# Fitting an antibody Fv to a PhnB-like protein

Short helices and loops carrying small, mostly nonpolar side chains pose a problem of fit: a binder must cover the exposed hydrocarbon while accommodating the polar groups scattered through it. That was the problem at this site on a PhnB-like domain-containing protein from Paracoccaceae. All structures and binding effects described here were computed, and none was measured.

Target sequence: MNFTPYLTFNNNCAEAMAFYANVFGGEVTAMQTFGKSALAVNLPAEMHDLVMHASLRIGDQVIMASDDPSGNYTPPRGIQVQTGLPDFTTAQRVFDALAMGGEVKMPFEATPVTSGFGMVRDRFGIPWMVNCDAPI

Starting Fv: VH: QVQLQQSGPGLVKPSQTLSLTCAISGDSISADGTVDNWIRQSPSRGLEWLGRIFYNEEWYNDYALSVKSRITINPDTSKNQFSLQLNSVTPEDTAVYYCARITVRGDEIREIWGQGTLVTVSS VL: DIQMTQSPSSLSASVGDRVTITCRASQTVMIFLAWYQQKPGKAPKLLIYAAKYLISGVPSRFSGSGSGTDFTLTISSLQPEDFATYYCQQVLYNPTFGQGTKVEIK

Structure prediction before any mutation:
């Protein structure tokens, strides 16, 4: 049994997956659009490039994702994706990349309980918590 | 211009197999961006989707749960047609049967129906 | 299987009337909803796909709206050729049709 984040995007899933692959050093292992599926005959051409399903592998971890064809996309609220990095320099670099074009909720810095912590909503609307896992 | 022509018997006895064929002209059965369906209609049940077949690197079938144990849809690429076989029929299978093709070409979606075949299941 | 429930089952209307037909799915089908028109002795004809997109050649007086579970077909000004039975169909899962709505001349 495992738990896998499944992220939904507003027409930019393919771009987001490529971005996370670069930020986290992962690989997009699957990418299927609506246009390459049985549902293609049920959608207008402008929706055929939307991602029906994508999979991103980062080491032993997987993130799955899709676009929302409903036209009523709502950004995620009340949840965050947490990632722990092994050292401050790596965690800072990941935080800064996620923050580019996004909204910083808590600046990345050391606290009394962690060697580094920050919160950011990235430019794709995904909320992240970035932690430095190195001991204080 | 794509056209669908249905053929098959209009009378079938209970417990036998209903067999219908839909011939496609103006397009290939394995054409990209197409899905071929069988649908039936009766006064008591209305419109019922029975199943579909389509080609995407290989052939795929999907069948309605209500008939899944009794239905088979096969392509015949040499005759450019697809078939419906429904086993062990009862009078409740009496309906007008249609084949239909939905296609996407660029930004245009089209759906073409066959002429319909009344199949009566009776002794 | 996804149950599709149409309302009303039938209606009487005059040429020029605005006609509204609703369709409710037993669970979300997102935007994967089609509308069909059928005249007696004829095969159904697809009018609208993806909840709101008109098939080429369908008059602009037809429109569709909705997403999720609740959908509406509207005919803004009913014409003589529009007296027919209308069906919704979800296609996200194995397709299922509504029971139909018959639009009759008053």

Numbering runs sequentially along each chain. Antibody residues are marked heavy-chain or light-chain, and unmarked residues belong to the target.

The site comprised the helical segments A38–N42 and A45–H48, the L43–P44 link between them, and loops bearing F34–K36 and P69, S70 and N72. In the starting model, heavy-chain V35, I102, V104 and I109 surrounded V41, while heavy-chain F54 rested against A38. Light-chain I31, F32, Y49 and A50 converged on L43, and light-chain M30 met P69. The starting Fv served as the initial running best.

## Heavy-chain T34K and light-chain A50T

The predicted effect of this pair on binding was severely detrimental. Heavy-chain T34 had only grazed V41, whereas light-chain A50 had sat against L43. The new complex could not be modelled reliably, so the cause remained uncertain, though a branched, polar threonine may have fitted poorly where a methyl group sufficed. Neither substitution was kept.

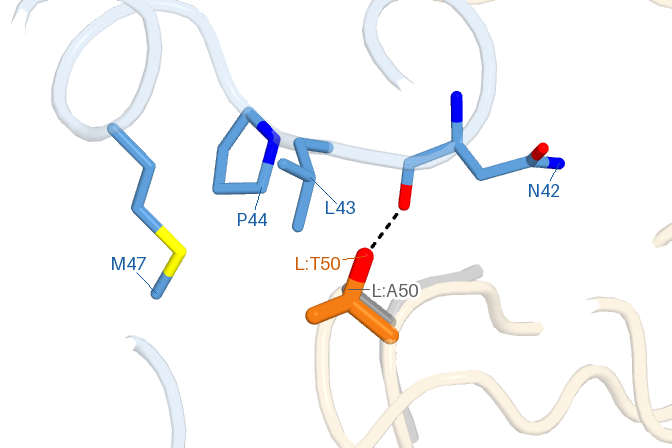
Light-chain A50T near N42, L43, P44 and M47, with the old side chain in gray, the new one in orange and target residues in blue. The close-ups each come from a single predicted structure, whose polar contacts are dashed; the text follows the consensus of the predictions, so the two can differ.

## Heavy-chain I109L with light-chain I31F and A50L

Introducing these three was predicted to lower binding sharply. Heavy-chain I109 had contacted V41, light-chain A50 had met L43, and light-chain I31 had bridged L43, M47, P69 and S70. No dependable docking emerged. All the replacements were hydrophobic, which suggested a problem of size or shape, and the starting Fv remained the running best.

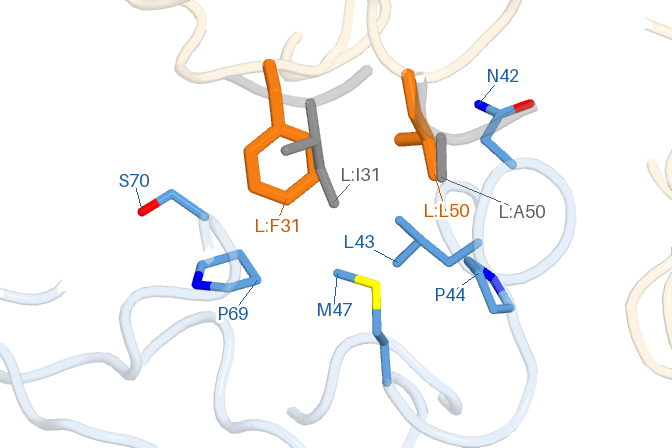
Light-chain I31F and A50L beside L43, P44, M47, P69 and S70.

## Heavy-chain G33L and D107G

With these substitutions, predicted binding went up. Heavy-chain L33 brushed G35 and A40 as well as V41, which the glycine had only skimmed. Heavy-chain position 107 stayed in marginal contact with A45. Elsewhere, heavy-chain V104 lost A40, and light-chain Y53 lost a hydrogen bond to E46. These contacts did not readily explain the gain, although extra nonpolar cover or removal of a carboxylate may have helped. Both substitutions were carried forward in the new running best.

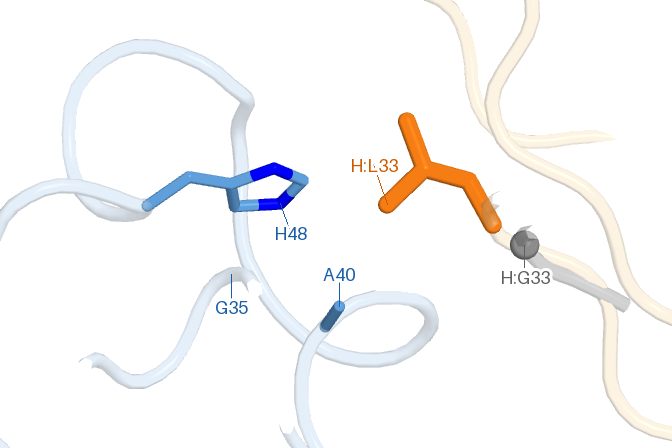
Heavy-chain G33L with G35, A40 and H48.

## Heavy-chain V104L and light-chain F32L

The computed verdict on this design was an impaired binder. Heavy-chain V104 had touched both V41 and H48, but leucine retained only H48. Light-chain L32 held L39, N42 and L43 while losing the phenylalanine's reach to F34 and P69. Either loss of nonpolar contact could have been responsible, and the pair was dropped.

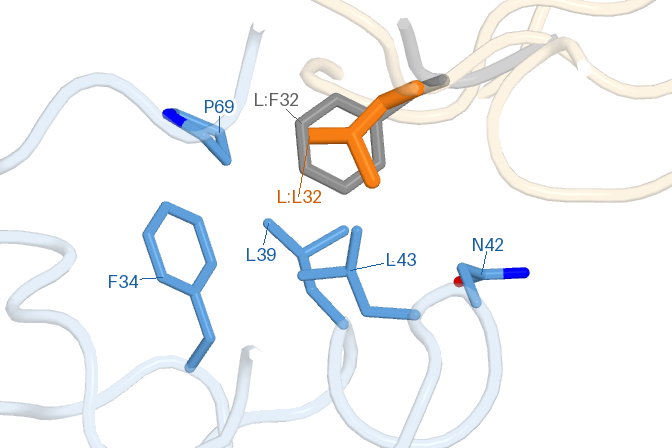
Light-chain F32L among F34, L39, N42, L43 and P69.

## Heavy-chain F54Y and V104T

Set against the running best, this design was predicted to be about equivalent. Heavy-chain Y54 lay against A38 as the phenylalanine had, and heavy-chain T104 preserved the contacts with V41 and H48. Threonine has nearly the shape of valine, so that position seemed to care more about a compact, β-branched side chain than about strict hydrophobicity. The running best was unchanged.

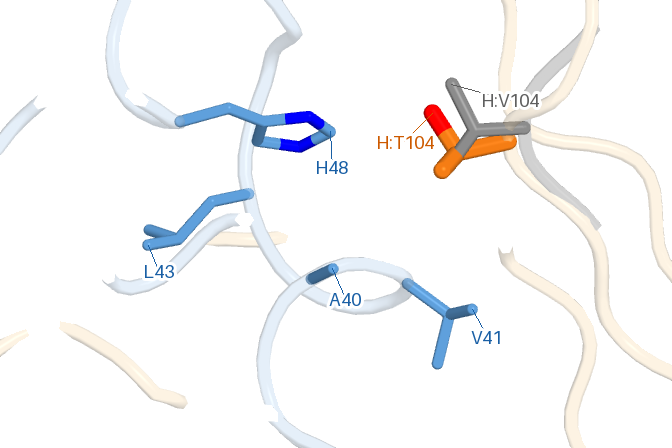
Heavy-chain V104T near A40, V41, L43 and H48.

## Heavy-chain G107L and light-chain I31H

Following these substitutions, the target was expected to be bound far more weakly than by the running best. Heavy-chain G107 had been peripheral, just reaching A45, whereas light-chain I31 had tied L43 and M47 to P69 and S70. The variant gave no credible complex and was discarded. A flat ring had again replaced that isoleucine, possibly fitting badly, but losing the glycine could also have strained CDR-H3.

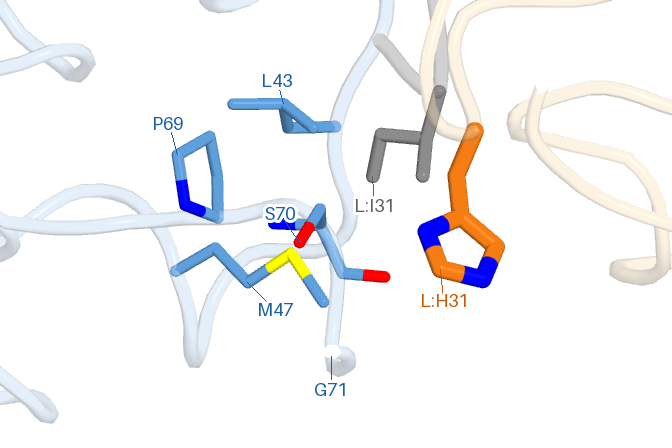
Light-chain I31H among L43, M47, P69, S70 and G71.

## Heavy-chain I109L and light-chain L92F

The modelled effect on binding was unfavorable. In the running best, heavy-chain I109 lay along V41, N42 and L43, but leucine only glanced off V41 and N42. Light-chain F92 made firmer contact with L39 than the leucine it replaced. Moving the branch point at heavy-chain position 109 may have cost more than that ring gained, and neither change was retained.

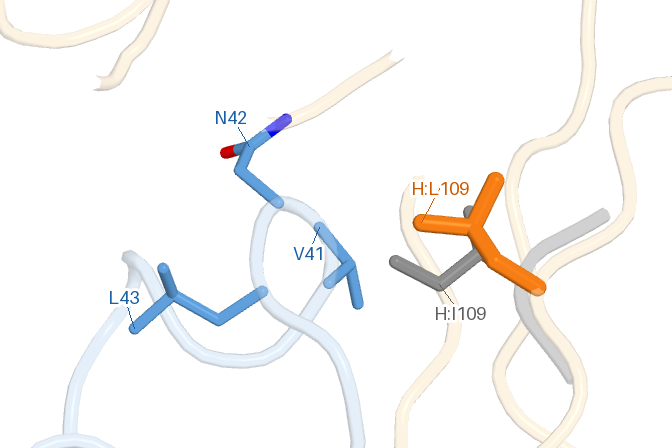
Heavy-chain I109L alongside V41, N42 and L43.

## Heavy-chain F54Y and I109T with light-chain Y53R

Introducing this trio was predicted to leave binding essentially intact. Heavy-chain Y54 again met A38, and heavy-chain T109 exchanged the isoleucine's packing for a hydrogen bond to the V41 backbone. Light-chain R53 kept P44, gave up M47 and formed a salt bridge with E46. Light-chain Y49 also gained N42, and light-chain A50 gained P44. The new interactions apparently did no more than offset the lost ones, so the running best stood.

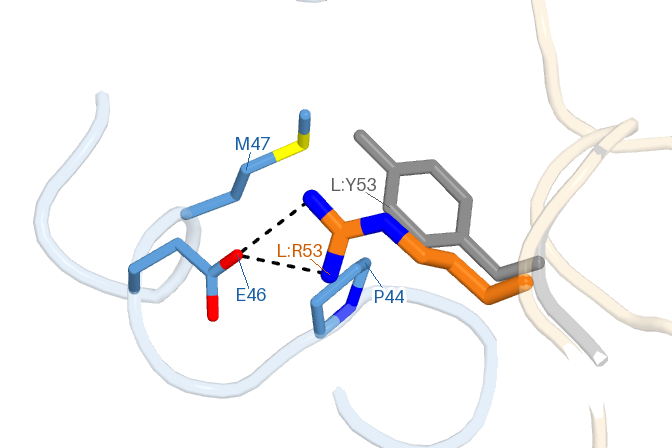
Light-chain Y53R with P44, E46 and M47.

## Heavy-chain N56V and light-chain F32L

Here predicted binding stayed put. Heavy-chain V56 replaced a hydrogen bond to the K36 backbone with nonpolar contact to the same residue. Light-chain L32 again lost F34 and P69. Its tolerance here pointed toward heavy-chain V104L as the culprit in the earlier pairing, unless heavy-chain V56 was compensating. The pair was not adopted.

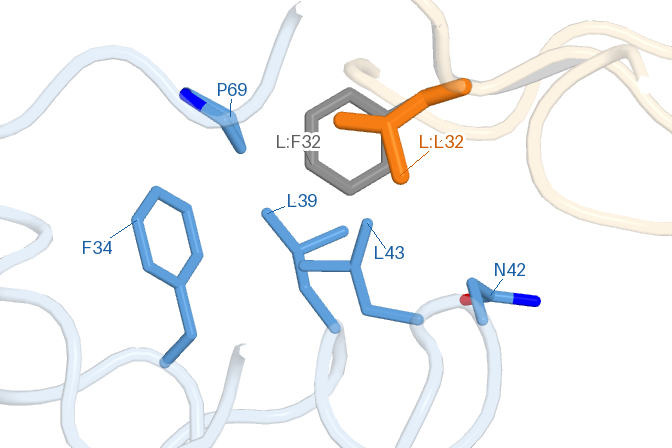
Light-chain F32L with F34, L39, N42, L43 and P69.

## Heavy-chain T103F and light-chain V91D

The prediction for this variant was an equivalent binder. Heavy-chain position 103 remained at the fringe of V41 despite its new ring. Light-chain D91 kept the valine's contact with N42 and added a backbone hydrogen bond to it. That bond might have been offset by the cost of desolvating a carboxylate. The running best carried on unaltered.

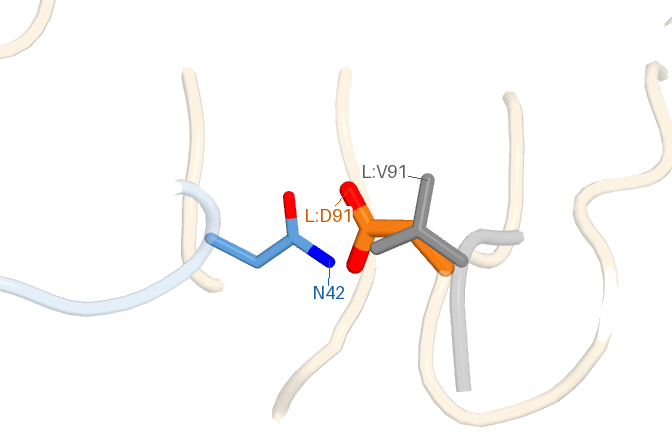
Light-chain V91D beside N42.

## Heavy-chain I109L with light-chain Y49R and V91A

Compared with the running best, this design was computed to be far worse. The original residues had covered one continuous stretch: heavy-chain I109 on V41 through L43, light-chain Y49 on L43 and P44, and light-chain V91 on N42. No trustworthy binding geometry was found for their replacements. Disturbing that stretch from several sides, including placing a charge by L43, plausibly undid the fit. The design was set aside.

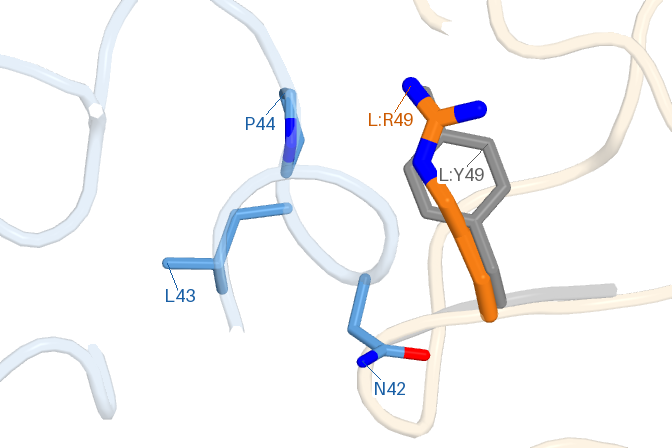
Light-chain Y49R near N42, L43 and P44.

## Heavy-chain F54Y with light-chain M30I and Y93I

After these changes, the target was predicted to be bound better than by the running best. Heavy-chain Y54 kept A38, while light-chain I30 added S70 to the methionine's contact with P69. Light-chain position 93 had no consistent target contact before or after. Since heavy-chain F54Y had appeared in neutral designs, a snugger fit of the less flexible isoleucine against the loop was an attractive explanation, though it was never isolated. All three entered the new running best.

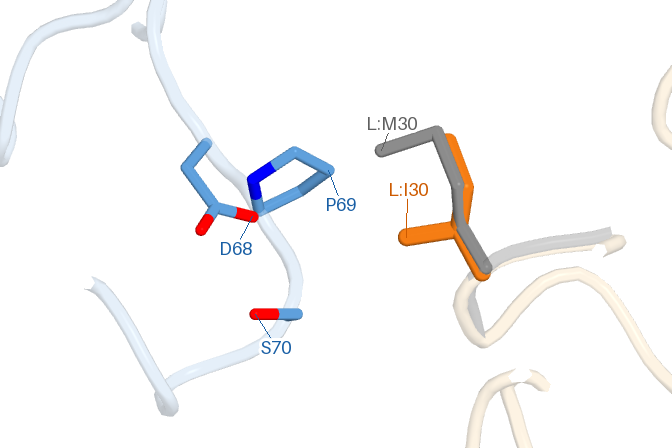
Light-chain M30I against D68, P69 and S70.

## Heavy-chain Y54K and V104T with light-chain Y49L

The predicted effect was strongly detrimental. Heavy-chain K54 left A38 and merely brushed S37, and light-chain L49 traded L43 and P44 for N42. Heavy-chain T104 still met V41 and H48, making the two lost aromatic rings likelier causes. Heavy-chain N56 also lost its bond to K36, and heavy-chain I109 lost V41 and N42. A new backbone hydrogen bond from light-chain V91 to N42 did not rescue the design, which was dropped.

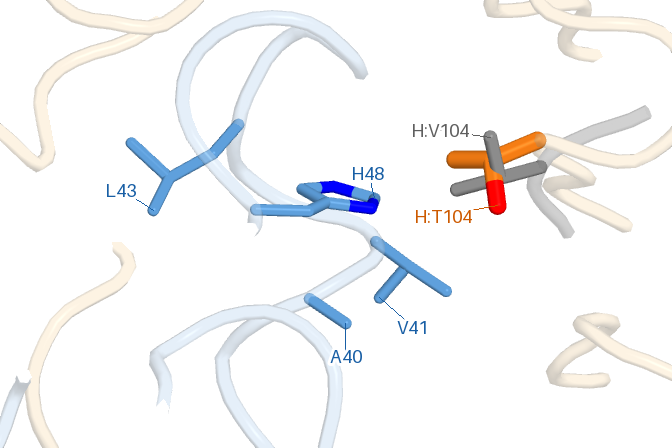
Heavy-chain V104T with A40, V41, L43 and H48.

## Heavy-chain V35Y, Y54W and I102A

Introducing these was expected to lower binding. Heavy-chain Y35 kept V41, reached A38 and hydrogen-bonded to the S37 backbone, and heavy-chain A102 still touched V41. However, heavy-chain W54 came away from A38, heavy-chain N56 lost its K36 bond, and heavy-chain I109 lost N42. Light-chain Y49 picked up N42 and light-chain A50 picked up L43. Two enlarged side chains may have competed for room near A38. The running best was retained.

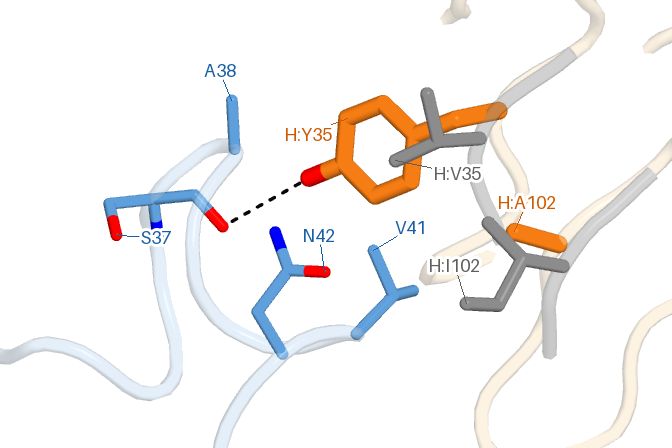
Heavy-chain V35Y and I102A around S37, A38, V41 and N42.

## Heavy-chain N56Y with light-chain I31Q and Y49V

Predicted binding went down steeply with this combination. Heavy-chain Y56 leaned on K36 in place of the backbone hydrogen bond. Light-chain Q31 kept S70 and hydrogen-bonded to the P69 backbone, but abandoned L43 and M47. Light-chain V49 touched N42 instead of L43 and P44, and heavy-chain I109 again lost V41 and N42. Stripping the nonpolar cover from L43 probably mattered, and none of the substitutions was kept.

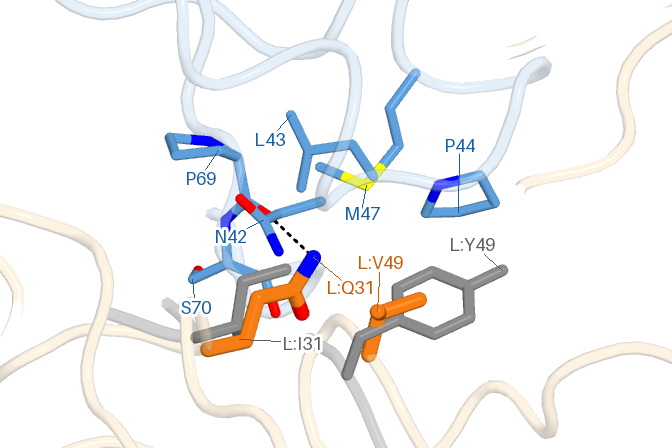
Light-chain I31Q and Y49V around N42, L43, P44, M47, P69 and S70.

## The resulting Fv

The best design overall carried heavy-chain G33L, F54Y and D107G with light-chain M30I and Y93I. It was predicted to bind far better than the start, with moderate confidence in the modelled interface.

Final Fv: VH: QVQLQQSGPGLVKPSQTLSLTCAISGDSISADLTVDNWIRQSPSRGLEWLGRIYYNEEWYNDYALSVKSRITINPDTSKNQFSLQLNSVTPEDTAVYYCARITVRGGEIREIWGQGTLVTVSS VL: DIQMTQSPSSLSASVGDRVTITCRASQTVIIFLAWYQQKPGKAPKLLIYAAKYLISGVPSRFSGSGSGTDFTLTISSLQPEDFATYYCQQVLINPTFGQGTKVEIK

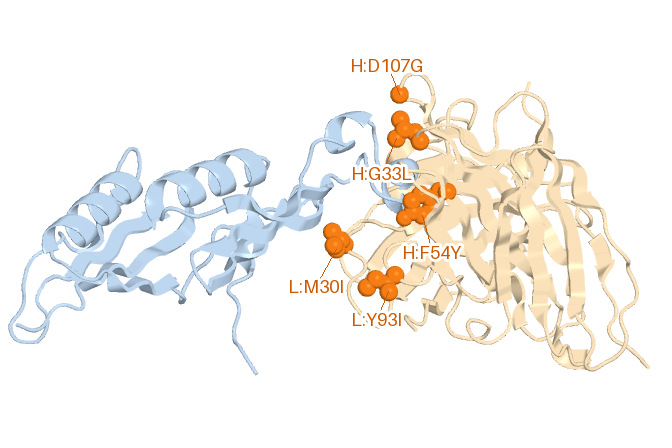
The final complex, with the target in pale blue, the binder in pale orange and side chains differing from the start as orange spheres.

## What this target wants from a binder

The predictions favored closely fitted nonpolar cover over V41, L43 and P69, although substitutions always came in groups and individual preferences remain inferences.

Around V41, they favored compact aliphatic residues at heavy-chain positions 35, 102, 104 and 109. β-branching appeared important at the last two, where threonine could be tolerated but leucine occurred only in designs predicted to be weaker. A38 suited phenylalanine or tyrosine at heavy-chain position 54, whereas lysine and tryptophan lost that contact.

Around L43, they favored light-chain I31 and Y49, with a small residue at light-chain position 50. Every design altering one of these was predicted to bind far worse. Light-chain F32 gave broader coverage than leucine but seemed less critical, and light-chain I30 suited P69 and S70.

Polar substitutions could be accommodated at light-chain positions 53 and 91, but their new salt bridge and hydrogen bond brought no net predicted gain. The changes to avoid were those that crowded this snug surface or uncovered L43, even in exchange for a hydrogen bond.